# Substitutions in a minibinder for a Pseudomonas CHAP domain-containing protein

The target is a CHAP domain-containing protein from Pseudomonas: MKSEIKLIFKDFLMQPPPGVKFQLLIDGQVVDDNIVQNDDRPRIYSLISKNGQIAITLAGKELPSIKTRDTHEVTVQIVGNSGTKKGMHTATLNPGKSLSIVAISPWVKVPLTTSGAVSNDAFYEVEYGVKRTNETRTVKVVIQDMPRRILMEALSHRGSTQWAGNKSKKSLPHPTLSQSVEFPPNTNKCNLFVYDVLTAIGVNVALIEHGKSKYLPYFSKVSPPLAGEWANGQRLLNSWKVERTPLPGDVGAYAMNYSDASGHVGFVLTKGVCISAGWEKVEVNDAGFRHATGNANPSDHDFTIFRRYKHSTPQ

The starting minibinder is: MNYAYYYDGDQDLENYPEAKEIAKVMTKLAYLLENHPEELSEKEIKKIEKIIKKLMKIFLKLIK

The predicted pose of the binder on its target:
Amino acid sequence: MKSEIKLIFKDFLMQPPPGVKFQLLIDGQVVDDNIVQNDDRPRIYSLISKNGQIAITLAGKELPSIKTRDTHEVTVQIVGNSGTKKGMHTATLNPGKSLSIVAISPWVKVPLTTSGAVSNDAFYEVEYGVKRTNETRTVKVVIQDMPRRILMEALSHRGSTQWAGNKSKKSLPHPTLSQSVEFPPNTNKCNLFVYDVLTAIGVNVALIEHGKSKYLPYFSKVSPPLAGEWANGQRLLNSWKVERTPLPGDVGAYAMNYSDASGHVGFVLTKGVCISAGWEKVEVNDAGFRHATGNANPSDHDFTIFRRYKHSTPQ
Amino acid sequence: MNYAYYYDGDQDLENYPEAKEIAKVMTKLAYLLENHPEELSEKEIKKIEKIIKKLMKIFLKLIK
């Protein structure tokens, strides 16, 4: 039985990245640890199952073998020069199938001035999924300086399971808390993903108090703004202007009473396309736009509000 | 609802590492009771409530 993994690297501008240090892991085992420089040609891994093992080759070169399983978890981990993990893309390989992964590097080679200014004409070509039809489509995104910073950070997490609903996750430190807080497993983490992306690029997002714990004296409940709070147009969020028409880098939200969430919230890549933490991973798809694009099931909801970051808030 | 607990009293828990570890356990148990009670029997709920009370007494003693 023969399977295939096709791996392509792009930067946020959908160009060959200047240098991508990465690890390819299958079922947690590193099978390729390498650097791709100025190259967006596919790396095509051939996987051949025999005698309970899978032989892996890349252009005829043998790589470490793995045990045969019913399905395989495939992870592409992008690594910084200091060894810092910069992004993770995870997918499932079924036996006898071909799996394609487009890994977005957080590093870009941009023709910027020596001042470091980012051109307003910079854009991405990004593949995204349509849930109802299981299609993959490509969109061109033209972004501004702050929207670009937001979307570069968000896209660097595409495929990451760090915000998966079945996992616990510590928040990034908030300036007004003396401690990091841990969000438990078995809860939707779409709002935590939005908070963590914004915090990572230095955008302060106020935390919301939800009152005292029923069972714990001296403990209060806190979260990043919930999806329902992002979606509530009467709720002012410092540094965020309410908008009706989506632009790249906006926070899009809708409210809904789910058992594990108050709605859904994510970043607008462009009209019709969202990047958000789904139950299993960070995804780029049509979430929040499915009715508007004619791709909705009856249970789908579209974003009802967008919020755009303001550079500064007058006092 | 996806929230986390934090200690809202006067002490800085970074100065009390043992209390901080106890708080982690208490908050996991409280979250379970507040958000997933239907997955527990009455006996399990009462047992968890007793455990939280015992841990809270130890926690408060450690941060004195």

All structures and binding effects here come from computer modelling, and none has been tested in the laboratory.

1. In the starting design, the first template, binder A4 touches target V181 and F183 and pairs backbones with V222. Does A to G at position 4 tighten binding? Yes, predicted binding is tighter, and this candidate becomes the template. G4 keeps only the backbone bond, while binder Y6 gains target H174. Removing the methyl group may let the strand settle better.

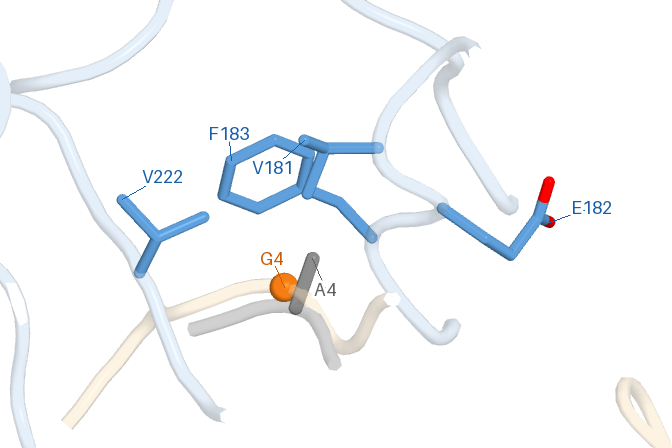
A to G at position 4 near target V181, F183 and V222, with the old side chain gray, the new residue orange and the target blue. These views use one predicted model apiece and draw its polar contacts as dashes; the text counts only contacts that most of the models share.

2. Binder loop residue N2 hydrogen-bonds to target N188 and N191. Is N to D at position 2 a good idea or a bad one? Neither: modelled binding holds steady, and the template stays. D2 rests against target N188, N191 and A261 and bonds to N191 through its backbone, so the side-chain amide seems dispensable.

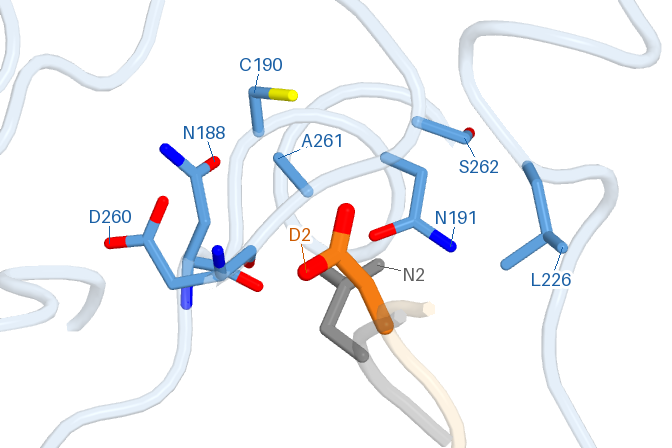
N to D at position 2 near target N188, N191 and A261.

3. Binder strand residue Y6 touches target L177, S220 and V222 and hydrogen-bonds to H174 and E209. Which binds more strongly, the template or Y to Q at position 6? The template is predicted to. Q6 keeps V222 and a backbone bond with S220 but loses H174, L177 and E209, probably because glutamine lacks the ring's breadth and reach.

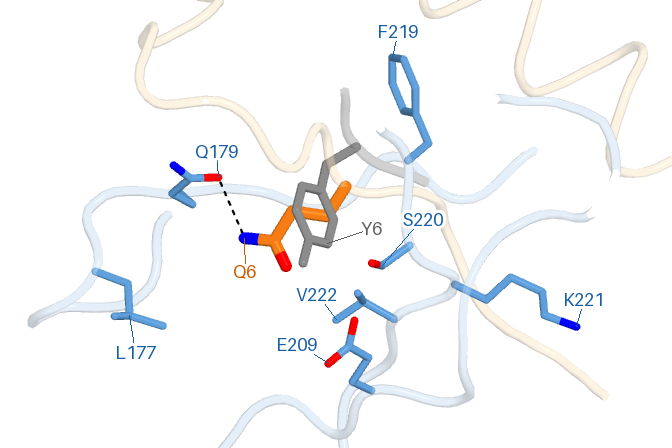
Y to Q at position 6 near target L177, E209, S220 and V222.

4. In the binder's second helix, F59 lies against target F219. Is F to Y at position 59 harmful or helpful? Very harmful, by prediction. Y59 still meets F219, so the contacts leave the loss unexplained, though a hydroxyl may be costly in nonpolar surroundings.

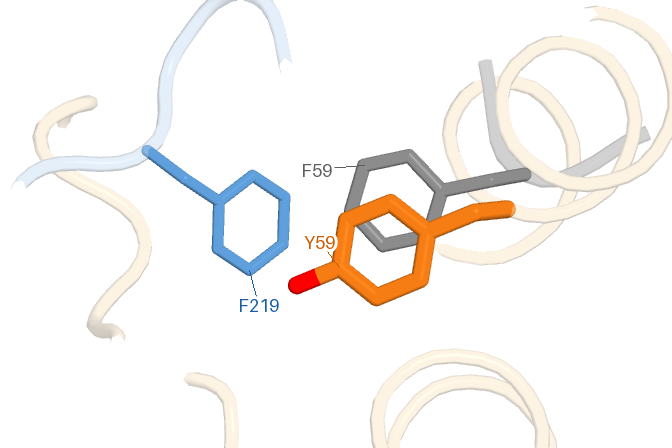
F to Y at position 59 beside target F219.

5. Binder loop residue D8 forms a salt bridge with target K212, hydrogen-bonds to S220 and pairs backbones with Y218. Would you regret ordering D to L at position 8? Probably, as computed binding worsens. Leucine keeps the backbone pairing but loses the other two bonds, and binder Y6 loses target H174 and E209. The negative charge beside K212 likely matters.

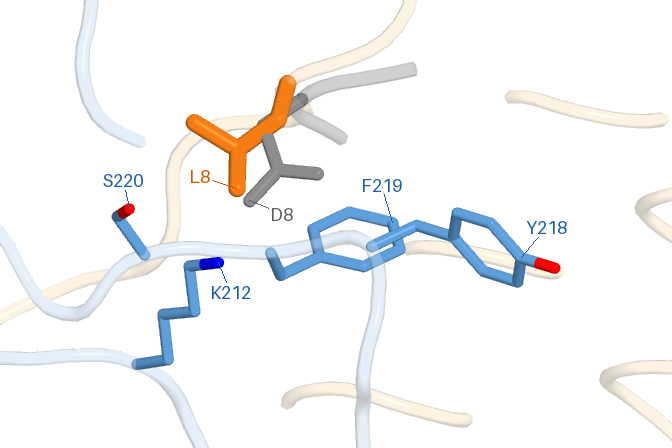
D to L at position 8 near target K212, Y218 and S220.

6. Binder D8 pairs with target K212, and binder A30, in the first helix, touches target L216. Would D to Y at position 8 with A to L at position 30 leave binding unaffected? No, it is predicted to drop sharply. The binder cannot be placed reliably, so its new contacts are unknown. Lost charge, added bulk or both could be responsible.

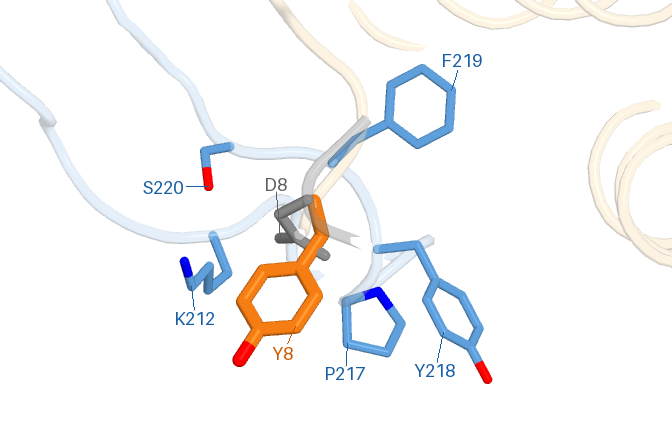
D to Y at position 8 with target K212, Y218 and S220.

7. Just before the binder's strand, Y3 leans on target H210 and K221. Does Y to D at position 3 bind more tightly than the template? No, far less tightly in the model. The binder shifts, D3 meets target L226 and S262, and binder N2 and G4 lose their hydrogen bonds to the target. The ring may help hold the strand in register.

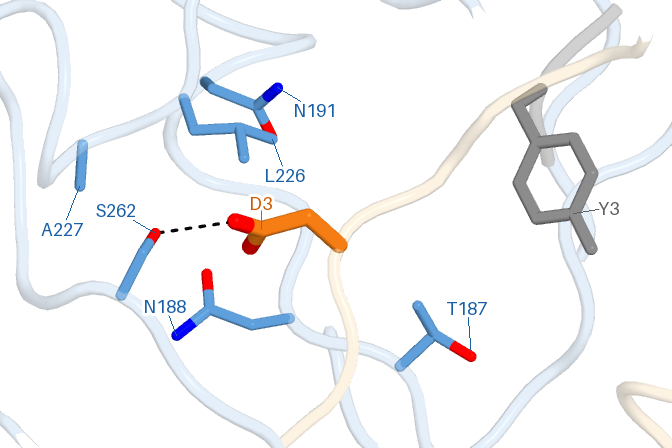
Y to D at position 3 near target L226 and S262, with the old binder overlaid on the new pose.

8. Binder strand residue Y7 sits against target Y218 and F219. Good idea or bad: Y to I at position 7? Bad, since predicted binding drops. I7 retains F219 and a backbone bond to target Q179 but no longer touches Y218. A short, branched side chain apparently cannot span both rings.

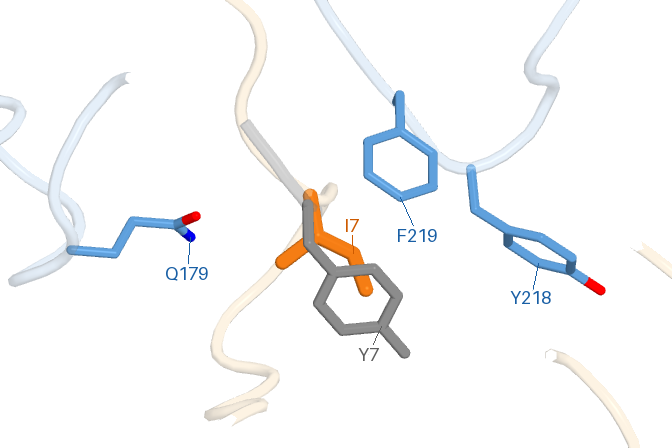
Y to I at position 7 near target Q179, Y218 and F219.

9. In the binder's loops, N2 bonds to target N188 and N191, and H36 touches target S259. How does N to G at position 2 with H to K at position 36 rank against the template? The candidate is predicted to bind more strongly and becomes the template. G2 bonds to N191 through its backbone, K36 bonds to the backbone of target N186, and binder M1 and Y5 gain target S262 and P184, respectively. Glycine's flexibility or lysine's reach may help, but their effects cannot be separated.

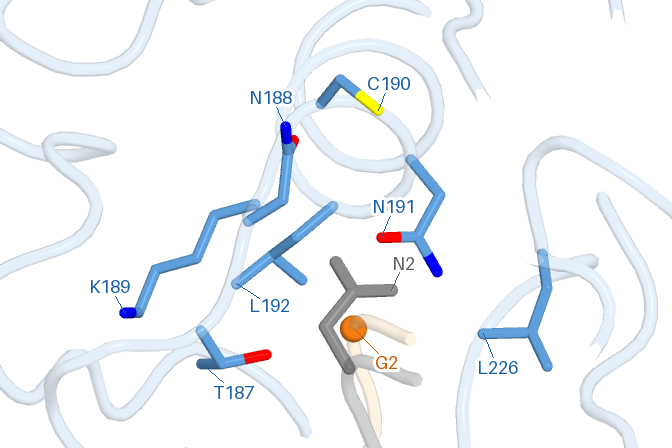
N to G at position 2 near target N188 and N191.

10. Binder M1 contacts target T187, D260 and S262. Binder E34, in the first helix, bonds to target S213 and K214, touches Y215 and forms a salt bridge with K221. Is M to V at position 1 with E to Q at position 34 helpful or harmful? Harmful to the modelled complex. V1 touches only target L226, and Q34 only Y215. Losing glutamate's polar bonds is a plausible cause, though valine may share the blame.

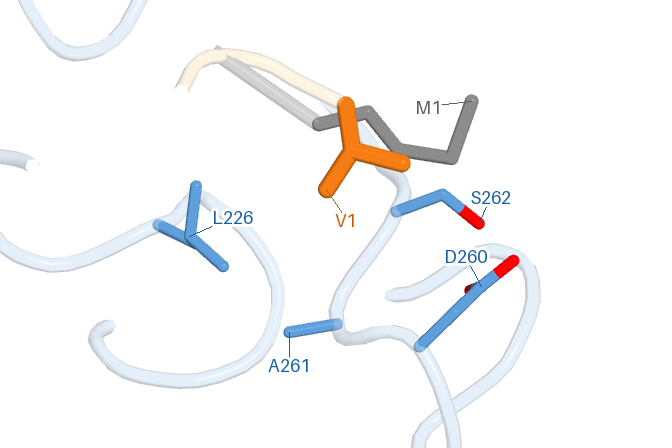
M to V at position 1 near target L226, D260 and S262.

11. Binder I52, in the second helix, only grazes target Y215 and L216. Is I to F at position 52 an order you would regret? Probably, for predicted binding is much worse. F52 presses on both residues, but binder E49 loses Y215 and binder K36 loses target N186. The larger ring may push neighbouring contacts apart.

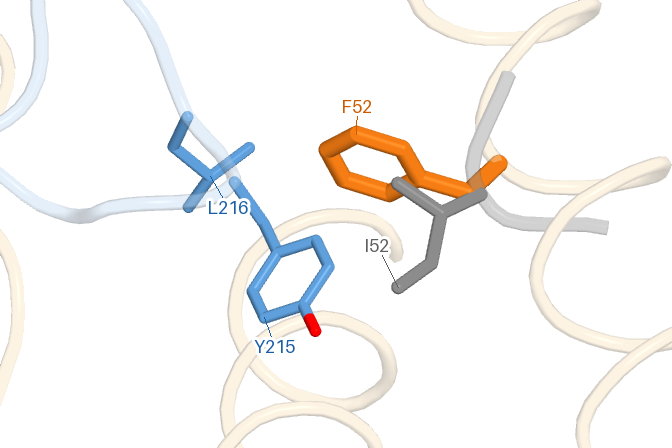
I to F at position 52 beside target Y215 and L216.

12. In the binder's first helix, M26 touches target L216 and F219, while E34 bonds to target S213, K214 and K221. Is it true that M to I at position 26 with E to Q at position 34 makes no difference? No, computed binding falls steeply. I26 loses F219, and Q34 again retains only target Y215. Shorter reach and lost charge may both contribute.

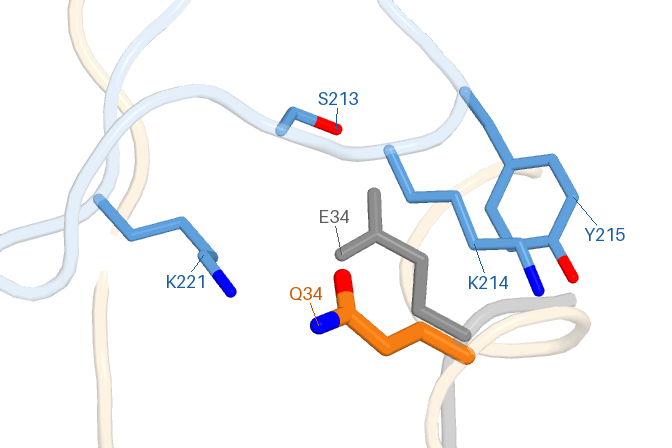
E to Q at position 34 near target S213, K214, Y215 and K221.

13. Binder E34 still has its salt bridge to target K221 in the template. Does E to V at position 34, alone, tighten binding? No, it is expected to be far weaker, and no reliable bound arrangement emerges. Together with the glutamine candidates, this suggests that the position needs its carboxylate.

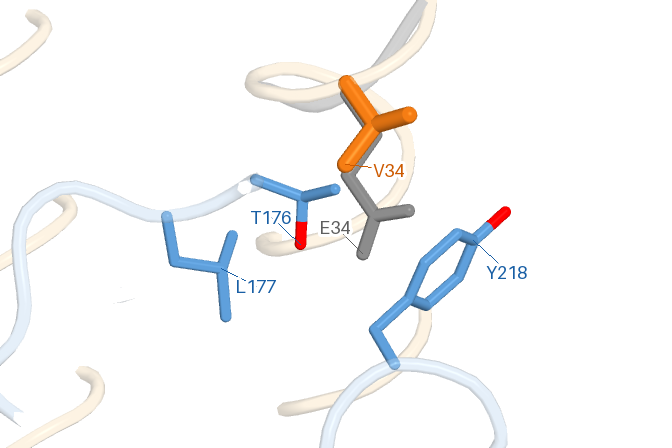
E to V at position 34 with target T176, L177 and Y218, the old binder overlaid on the new pose.

14. Binder Y31, in the first helix, touches target P184 and hydrogen-bonds to T187. Is Y to R at position 31 a good or bad idea? A good one: predicted affinity rises, and this candidate becomes the template. R31 keeps both contacts and adds target N186, while binder N35 and Q11 gain bonds to target N186 and Q179, respectively. Long, polar arginine seems to suit this target loop, outweighing some lost packing on target L216 and F219.

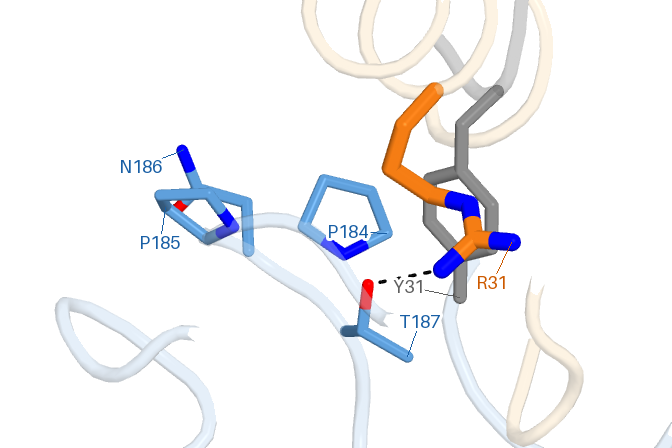
Y to R at position 31 near target P184, N186 and T187.

15. On the binder's helices, T27 brushes target E182, P184 and L216, and L60 touches target Y218. Which is stronger, the template or T to Y at position 27 with L to W at position 60? Neither, as predicted binding looks equivalent, and the template stays. Y27 fits closely against all three neighbours plus target F219, and W60 keeps Y218. The added contact brings no evident gain, unless the substitutions offset each other.

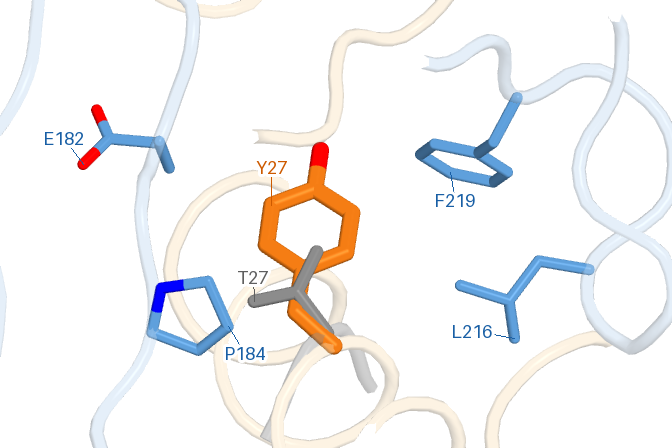
T to Y at position 27 near target E182, P184, L216 and F219.

16. Binder Y3 touches target H210 and K221, and binder K28, in the first helix, touches target P185. Does Y to F at position 3 with K to G at position 28 help or harm? It is roughly neutral in the model and is not kept. F3 retains K221, while G28 only skims target P184. Given the aspartate result, the ring at position 3 seems more important than its hydroxyl.

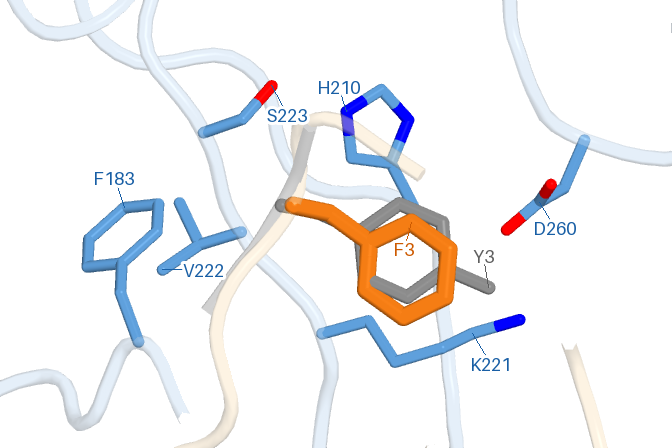
Y to F at position 3 near target H210 and K221.

17. Binder K24, in the first helix, touches target E182 and sits near the like charge of target K169. Would you regret ordering K to S at position 24? Not really: predicted binding is about the same, and the template stays. S24 hydrogen-bonds to both residues. Relief from repulsion by K169 may be balanced by lost attraction to E182.

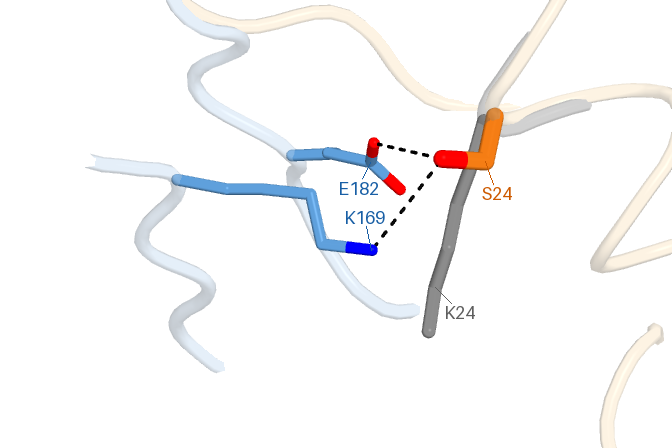
K to S at position 24 beside target K169 and E182.

The best design is candidate 14, which carries G2, G4, R31 and K36 and is predicted to bind far better than the start: MGYGYYYDGDQDLENYPEAKEIAKVMTKLARLLENKPEELSEKEIKKIEKIIKKLMKIFLKLIK

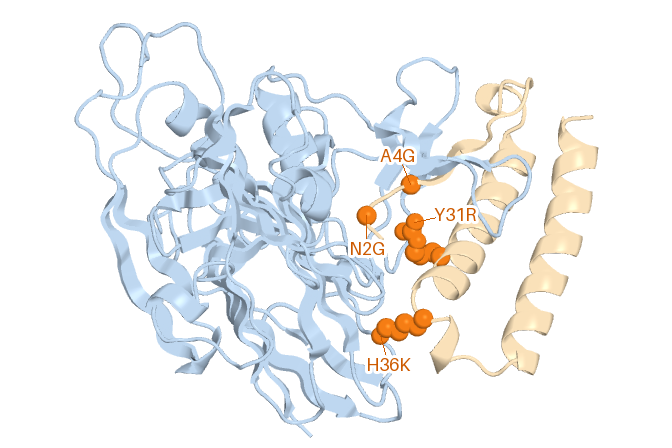
The final complex, with the target pale blue, the binder pale orange and side chains that differ from the start as orange spheres.

The predictions favor a binder whose strand and adjoining loop pair backbones with target Y218, S220 and V222. Along that stretch they favor glycine at binder position 4, an aromatic ring at 3, tyrosines at 6 and 7, and aspartate at 8 facing target K212. On the binder's first helix, they favor arginine at 31 against the target loop from P184 to T187, and glutamate at 34, although the final model shows that residue touching only target Y215. Binder G2 and K36 are supported only as a pair.

The target's nonpolar stretch from Y215 to F219 appears well served by binder M26, A30, M56, F59 and L60. Extra bulk around it brings no predicted benefit, and phenylalanine at binder position 52 or tyrosine at 59 is strongly disfavored. The predictions also argue against removing the rings at binder positions 3, 6 and 7 or the negative charges at 8 and 34.